Engineer: The target is a response regulator from the Acinetobacter calcoaceticus/baumannii complex. Its site combines helices and neighboring loops, with a hydrophobic patch bordered by charged side chains.

The target sequence is: GKASFFMIKVLLADPQKVPPPVEKAVPLKTKAYRILCLDNDETILEGMSSLLGRWGYQVFKATEPEQALEIIQKENIQVWLIDQHLNHNQLGVDFITQNRQEDVPVALITADSHPELPQQLKELNIVLLKKPLKPASLRAWLSGLKIASTTD

The starting minibinder, 63 residues long, is: NDPDDEGIEEVTDPELLDFARHILYLPWKRVGNDEDYLLRFMRKQGYTNRLFRELMREILAAN

Co-folded model of the target and the binder:
């Protein structure tokens, strides 16, 4: 609605004044896990790729479930990060339950605050990562994973 | 129970701010004046109005 655009319009009066992203490398000398990120928003995928890449992970990006499945078949994907709301009213939780692989950690990323969601995900053995995504929370979860070596 | 204080630690977290700036920069530069897209983007990503205001304030004031 009109009232909601007021603050954004004032803040975005000149896109040329938007500074470039601050480049800050924090090298993390861990195993280079291959991570799938499925999100219908390319901007999120770029941000995730930048963040995870700075931590030493290799990121594979998909905007559609079919693209994600192709990546899973072609690459040895070790971790799934799946957004809850995808194109065409598709849900990330449905993608996970229909396609999950044994021994591959999966997290669902969502801004949803429905009280039933945490219980539903727990019963499905799916980790919940709340938006706005906090790098410390993601890093802590990834660091705690026990994943097979990338030496295959 | 979502007072103004709930967003304060988020706004002072340098890694969160860096990530948020990165993901806001590309759509703003790409779309410019498509305010409806930016509003949907922010809501979808879970940013509070307080966090969004502080991020934009910092971006516009960048040295």
């Amino acid at each position: 609605g009109k009232a909601s655009f007021f603050m954004i319009k004032v803040l975005l009066a000149d896109p040329q004044k938007v500074p470039p992203p601050v480049e800050k490398a924090v090298p993390l000398k861990t195993k280079a896990y291959r991570i799938l990120c499925l999100d219908n928003d390319e901007t999120i995928l770029e941000g995730m790729s930048s963040l995870l890449g700075r931590w030493g992970y290799q990121v594979f990006k998909a905007t559609e479930p079919e693209q994600a499945l192709e990546i899973i078949q072609k690459e040895n994907i070790q971790v799934w990060l799946i957004d809850q709301h995808l194109n065409h009213n598709q849900l990330g939780v449905d993608f996970i339950t229909q396609n999950r692989q044994e021994d591959v950690p999966v997290a669902l990323i969502t801004a949803d605050s429905h009280p039933e969601l945490p219980q539903q995900l727990k019963e499905l053995n799916i980790v919940l990562l709340k938006k706005p995504l906090k790098p410390a929370s993601l890093r802590a979860w990834l660091s705690g994973l026990k994943i097979a070596s990338t030496t295959d | 129970n979502d007072p103004d204080d709930e967003g304060i630690e988020e706004v002072t977290d340098p890694e969160l701010l860096d990530f948020a700036r990165h993901i806001l920069y590309l759509p703003w530069k790409r779309v410019g004046n498509d305010e409806d897209y930016l509003l949907r983007f922010m809501r979808k990503q879970g940013y509070t109005n307080r966090l969004f205001r502080e991020l934009m304030r910092e971006i516009l004031a960048a040295n």

How do they fit together?

Analyst: Every structure and outcome here is predicted by computation rather than measured. The binder's first helix sets Phe19 against target Gly47, Met48, Leu51 and Leu133, while its second rests Phe41 on target Thr43 and Ile44. Each candidate mutates the binder and is compared with the reference, the best design so far.

Engineer: What does Asp18Glu do?

Analyst: Computed binding is essentially unchanged. Binder Asp18, in the first helix, forms a salt bridge with target Arg54. The longer glutamate keeps that bridge and also lies against the arginine, with a shift in pose. Either acid seems to serve, and the starting design remains the reference.

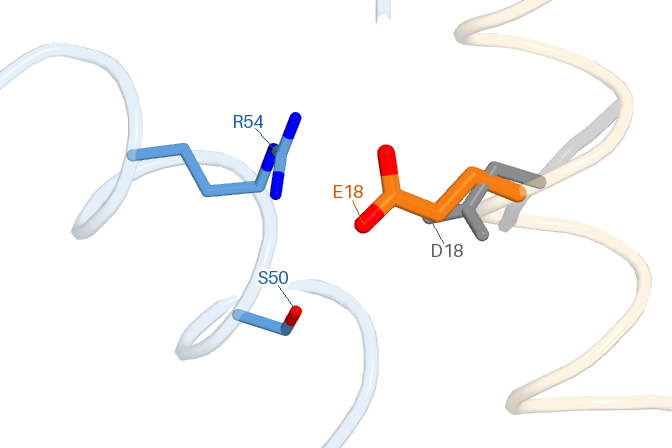
Asp18Glu beside target Ser50 and Arg54, with the old side chain gray, the new one orange and target residues blue. The close-ups each come from a single predicted structure, whose polar contacts are dashed; the text follows the consensus of the predictions, so the two can differ.

Engineer: How about Ile23Ala/Leu60Tyr?

Analyst: The predicted effect is neutral, so neither is kept. In the first helix, binder Ile23 rests on target Ile44, whereas alanine only grazes target Thr43 and Gly47. Position 60, in the binder's third helix, has no lasting contact either way. The pose shifts and binder Tyr47 gains a hydrogen bond to the backbone of target Leu133, which may offset the lost packing.

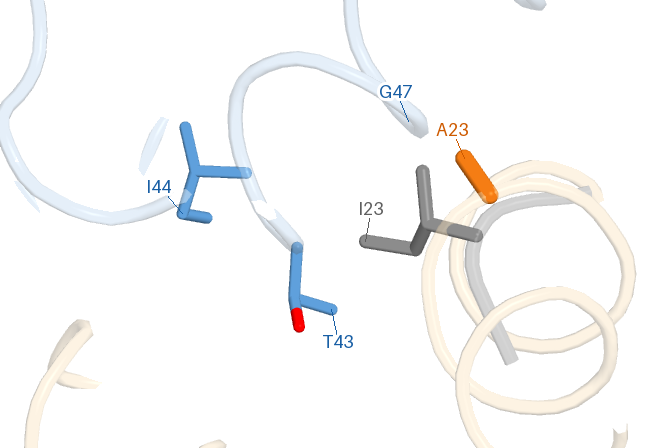
Ile23Ala with target Thr43, Ile44 and Gly47.

Engineer: And Tyr25Met/Leu60Lys?

Analyst: The modelled interaction gets much stronger, and this becomes the reference. Binder Tyr25, in the first helix, lies against target Val18, Pro19, Pro20 and Pro21, but neither Met25 nor Lys60 holds a contact. The binder repositions, gaining a salt bridge from its Glu9 to target Lys134 and losing the one from its Asp18 to target Arg54. The benefit may come from the new pose, but it cannot be assigned to either mutation.

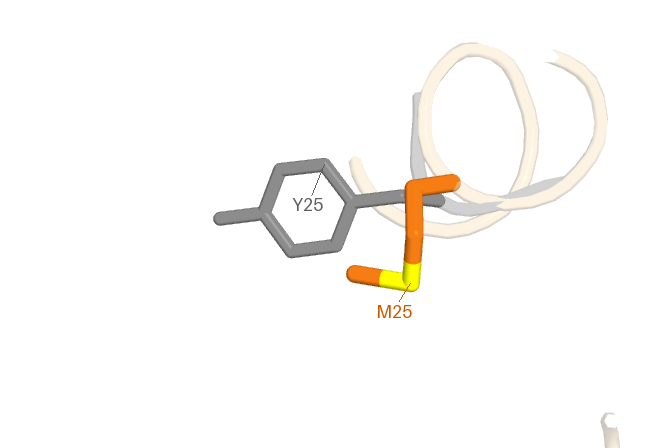
Tyr25Met, with the old binder laid onto the new pose and no target residue near enough to draw.

Engineer: What happens with Pro14Thr/Gly46Glu?

Analyst: That candidate is far inferior by the score and is dropped. Binder Pro14, early in the first helix, has no regular partner, while Gly46, in a binder loop, brushes target Lys131 and Pro132. The variant cannot be placed reliably, so its contacts are unknown. Glycine allows backbone angles that other residues disfavor, but either mutation could be responsible.

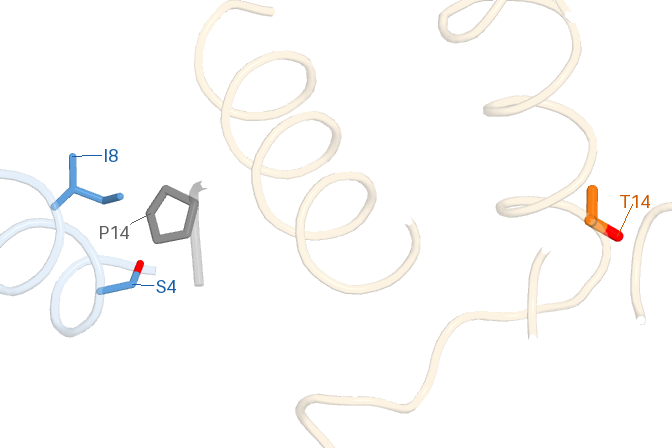
Pro14Thr laid onto the earlier design's pose, with target Ser4 and Ile8.

Engineer: What about Leu16Ser?

Analyst: Computed binding goes up, and Ser16 joins the reference. In the first helix, binder Leu16 leans on target Lys134, while serine only skims target Leu133, Lys134 and Pro135. Binder Val11 now settles against target Pro132 and Lys134, although binder Phe19 loses target Gly47. The smaller side chain plausibly makes room for the valine to reach this target loop.

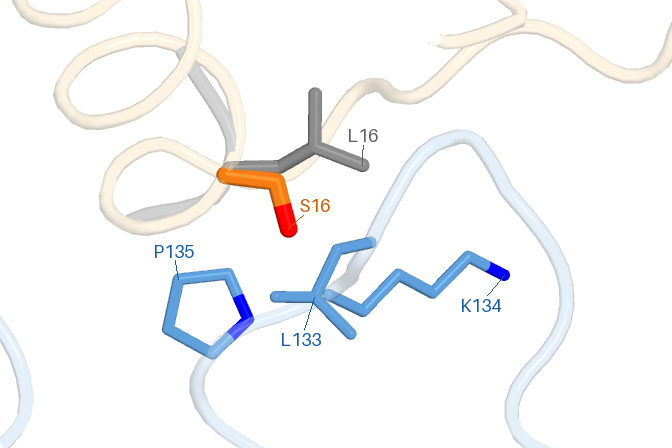
Leu16Ser next to target Leu133, Lys134 and Pro135.

Engineer: How does Asp36Pro fare?

Analyst: It ties with the reference by the score and is not retained. Neither residue at this position in the binder's second helix keeps in touch with the target. Proline often disrupts helices, but it is easier to accommodate near their beginning, which may apply here.

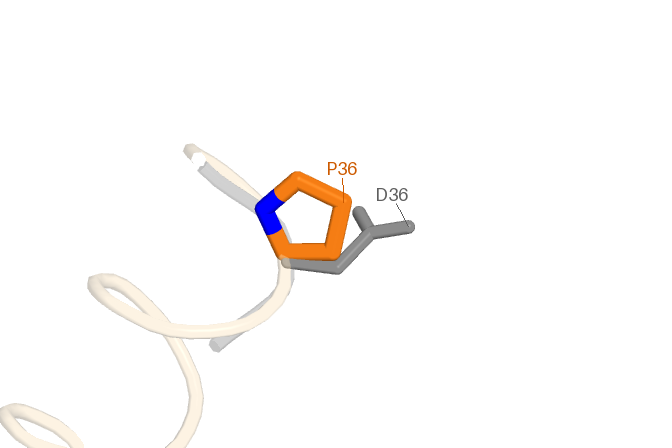
Asp36Pro, with no target residue close enough to show.

Engineer: And Ser16Tyr/Lys44Asp?

Analyst: The predicted effect is negative, so the reference stands. Binder Tyr16 lies against target Pro132 and Lys134, and binder Val11 loses those same partners. In the second helix, binder Lys44 lightly meets target Asn40, Ala111 and Lys131, while aspartate reaches only the latter two. Binder Glu10 gains a salt bridge to target Lys134. Displacement of the valine fits a preference for a small residue at 16, though Asp44 may share the blame.

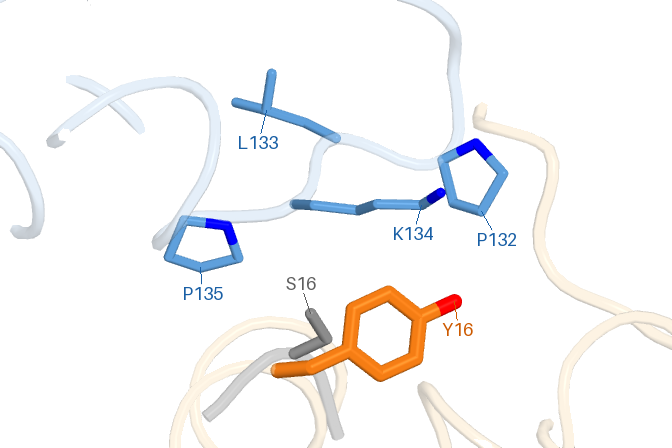
Ser16Tyr alongside target Pro132, Leu133, Lys134 and Pro135.

Engineer: What comes of Phe19Asn/Leu26Lys?

Analyst: Computed binding goes down sharply, and both are discarded. Binder Phe19 nestles against target Leu51, Leu133 and Pro135, but asparagine retains only the proline. Farther along the first helix, Leu26 sits against target Thr43 and Glu46, which lysine scarcely reaches. Binder Ile23 also loses target Ile44. A small polar amide probably covers the hydrophobic patch poorly, although the two mutations are not separated.

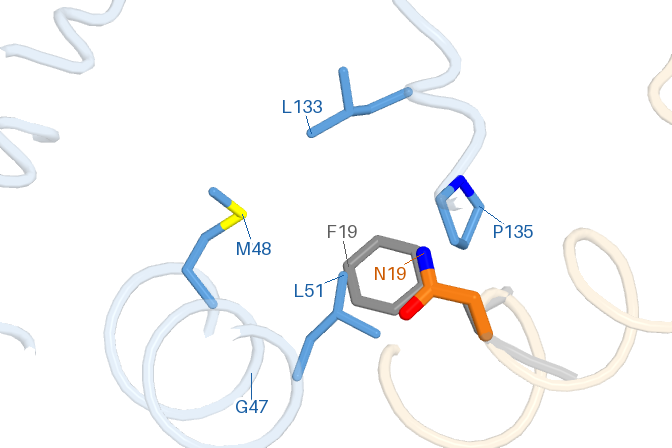
Phe19Asn among target Gly47, Met48, Leu51, Leu133 and Pro135.

Engineer: How about Phe41Trp/Gly46Ile?

Analyst: The pair is computed to be highly unfavorable and is left out. In the reference, binder Phe41 fits against target Asp41, Thr43 and Ile44, and binder Gly46 just reaches target Lys131 and Pro132. No dependable arrangement emerges for the variant. A larger ring or a branched loop residue might crowd the interface, but there are no contacts to confirm that.

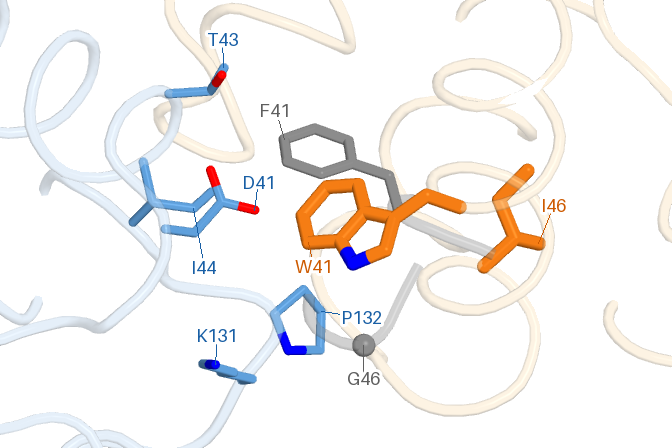
Phe41Trp/Gly46Ile laid onto the earlier pose, with target Asp41, Thr43, Ile44, Lys131 and Pro132.

Engineer: What does Met25Tyr/Asn33Asp give?

Analyst: The modelled interaction stays about level, leaving the reference in place. Neither binder position 25 nor loop position 33 engages the target consistently, before or after. The restored tyrosine does not recover its original contacts, suggesting that methionine itself is not essential here.

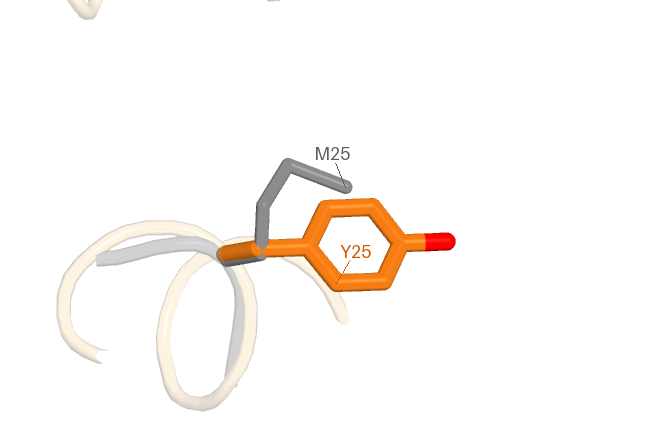
Met25Tyr, with the old binder laid onto the new pose and no target residue within drawing range.

Engineer: And Glu15Tyr/Leu26Phe?

Analyst: The modelled interaction gets much weaker, so neither carries forward. Binder Glu15, in the first helix, rests on target Pro135 and forms a salt bridge with target Arg139. Tyrosine keeps the packing but lacks the charge. Binder Phe26 meets target Thr43 and Glu46 as leucine does, and binder Val11 loses target Lys134. The missing bridge may matter, but so may aromatic bulk at either position.

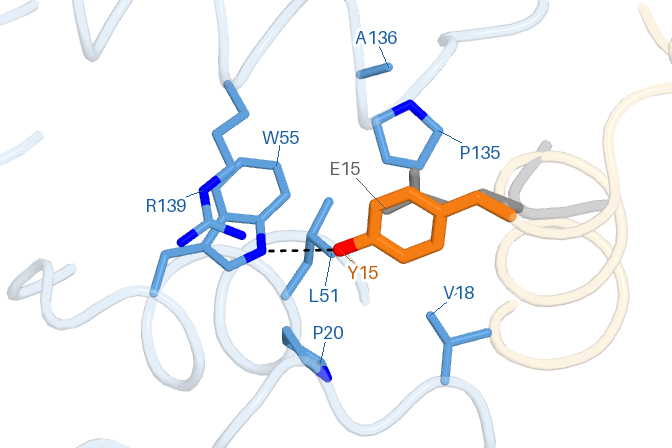
Glu15Tyr with surrounding target residues, including Trp55, Pro135 and Arg139.

Engineer: What about Met25Tyr/Pro27Ala?

Analyst: This candidate is superior by the score and becomes the reference with both mutations. Binder position 25 still has no stable partner. Binder Pro27 presses on target Thr43, which alanine only brushes. Binder Phe19 adds target Gly47 and Met48, while binder Ile23 and Leu26 lose target Ile44 and Thr43, respectively. Removing proline may relax the first helix and seat the phenylalanine better, though no candidate isolates Pro27Ala.

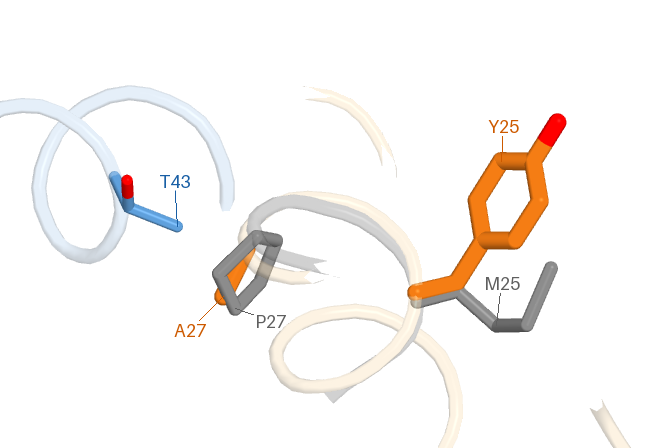
Met25Tyr/Pro27Ala with target Thr43.

Engineer: How does Phe19Trp compare?

Analyst: Computed binding holds steady, and phenylalanine stays. Both rings contact target Gly47, Met48, Leu51, Leu133 and Pro135. With tryptophan, binder Ile23 regains target Ile44, but binder Val11 loses target Lys134. The patch appears to accept a larger aromatic without rewarding it.

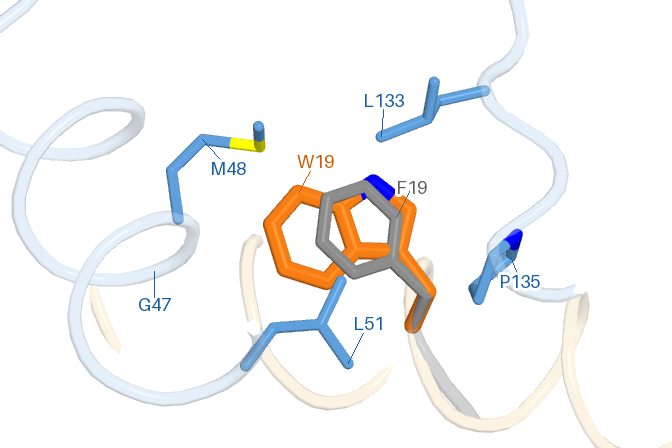
Phe19Trp, with the old binder laid onto the new pose, beside target Gly47, Met48, Leu51, Leu133 and Pro135.

Engineer: And Lys44Glu?

Analyst: It is computed to be neutral and is not adopted. Glutamate keeps the lysine's glancing contacts with target Ala111 and Lys131 and loses the one with target Asn40. No salt bridge forms with the target lysine, so charge seems to matter little at this edge.

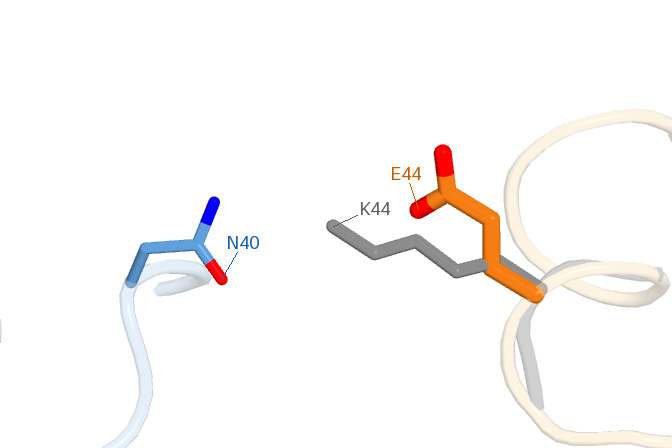
Lys44Glu near target Asn40.

Engineer: What happens with Phe19Trp/Gly46Gln?

Analyst: The candidate is about equal by the score, and the reference holds. Binder Trp19 again covers the same hydrophobic patch. Binder Gln46 lies against target Ala111 and Lys131, more contact than glycine makes, while binder Val11 loses target Lys134. Since tryptophan alone is neutral, glutamine appears tolerated, and this loop does not strictly require glycine.

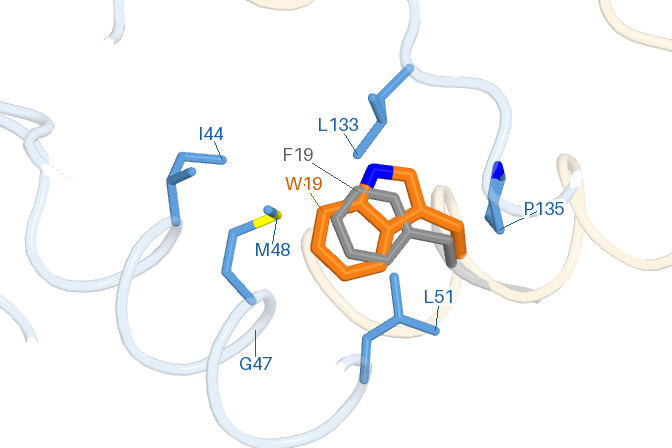
Phe19Trp amid target Ile44, Gly47, Met48, Leu51, Leu133 and Pro135.

Engineer: What about Glu15Gln/Lys44Asn?

Analyst: The predicted effect is negligible, and neither is kept. Binder Gln15 stays on target Pro135 without the salt bridge to target Arg139. Binder Asn44 skims target Ala111 and Lys131 but not Asn40, and binder Val11 loses target Lys134. The bridge thus looks dispensable, which makes bulk a likelier explanation for Glu15Tyr/Leu26Phe.

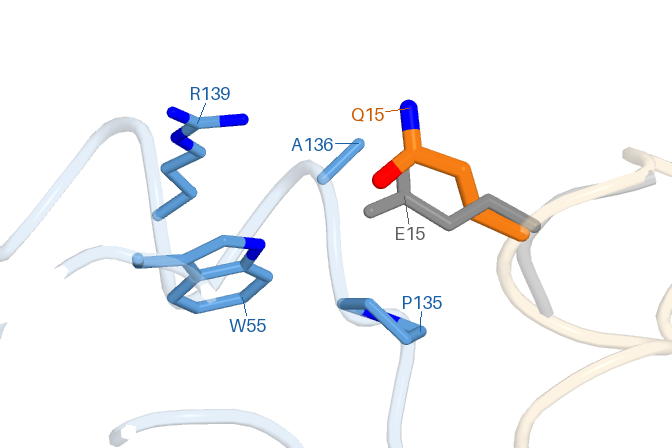
Glu15Gln beside target Trp55, Pro135, Ala136 and Arg139.

Engineer: Which design ranks highest overall?

Analyst: The one carrying Leu16Ser/Pro27Ala/Leu60Lys, with position 25 back at tyrosine. It is far superior to the start by the score, and its interface is predicted with confidence.

Its sequence is: NDPDDEGIEEVTDPESLDFARHILYLAWKRVGNDEDYLLRFMRKQGYTNRLFRELMREIKAAN

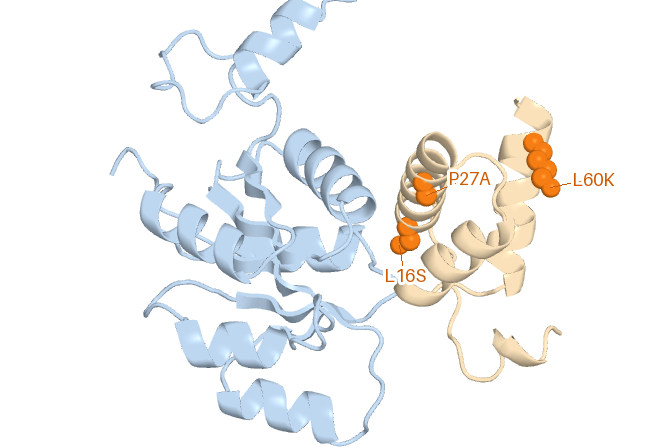
The whole final complex, with the target pale blue, the binder pale orange and side chains that differ from the start as orange spheres.

Engineer: So what does this target want from a binder?

Analyst: The predictions favor an aromatic at binder position 19, phenylalanine or tryptophan, over target Gly47, Met48, Leu51, Leu133 and Pro135. Nearby, binder Phe41 covers target Asp41, Thr43 and Ile44, binder Leu26 meets target Glu46, and binder Arg30 hydrogen-bonds to target Thr43. Binder Val11, Gln45 and Tyr47 line the target loop from Lys131 to Lys134.

On the binder's first helix, they also favor glutamate or glutamine at 15, a small residue at 16, and probably alanine over proline at 27. Position 44 accepts either charge, and the role of Lys60 is unresolved.

The combinations predicted to be worth avoiding are polar residues at 19 and 26, aromatics at 15 and 26, Ser16Tyr/Lys44Asp, Pro14Thr/Gly46Glu and Phe41Trp/Gly46Ile. Each warning applies to the pair, since none of those mutations is assessed alone.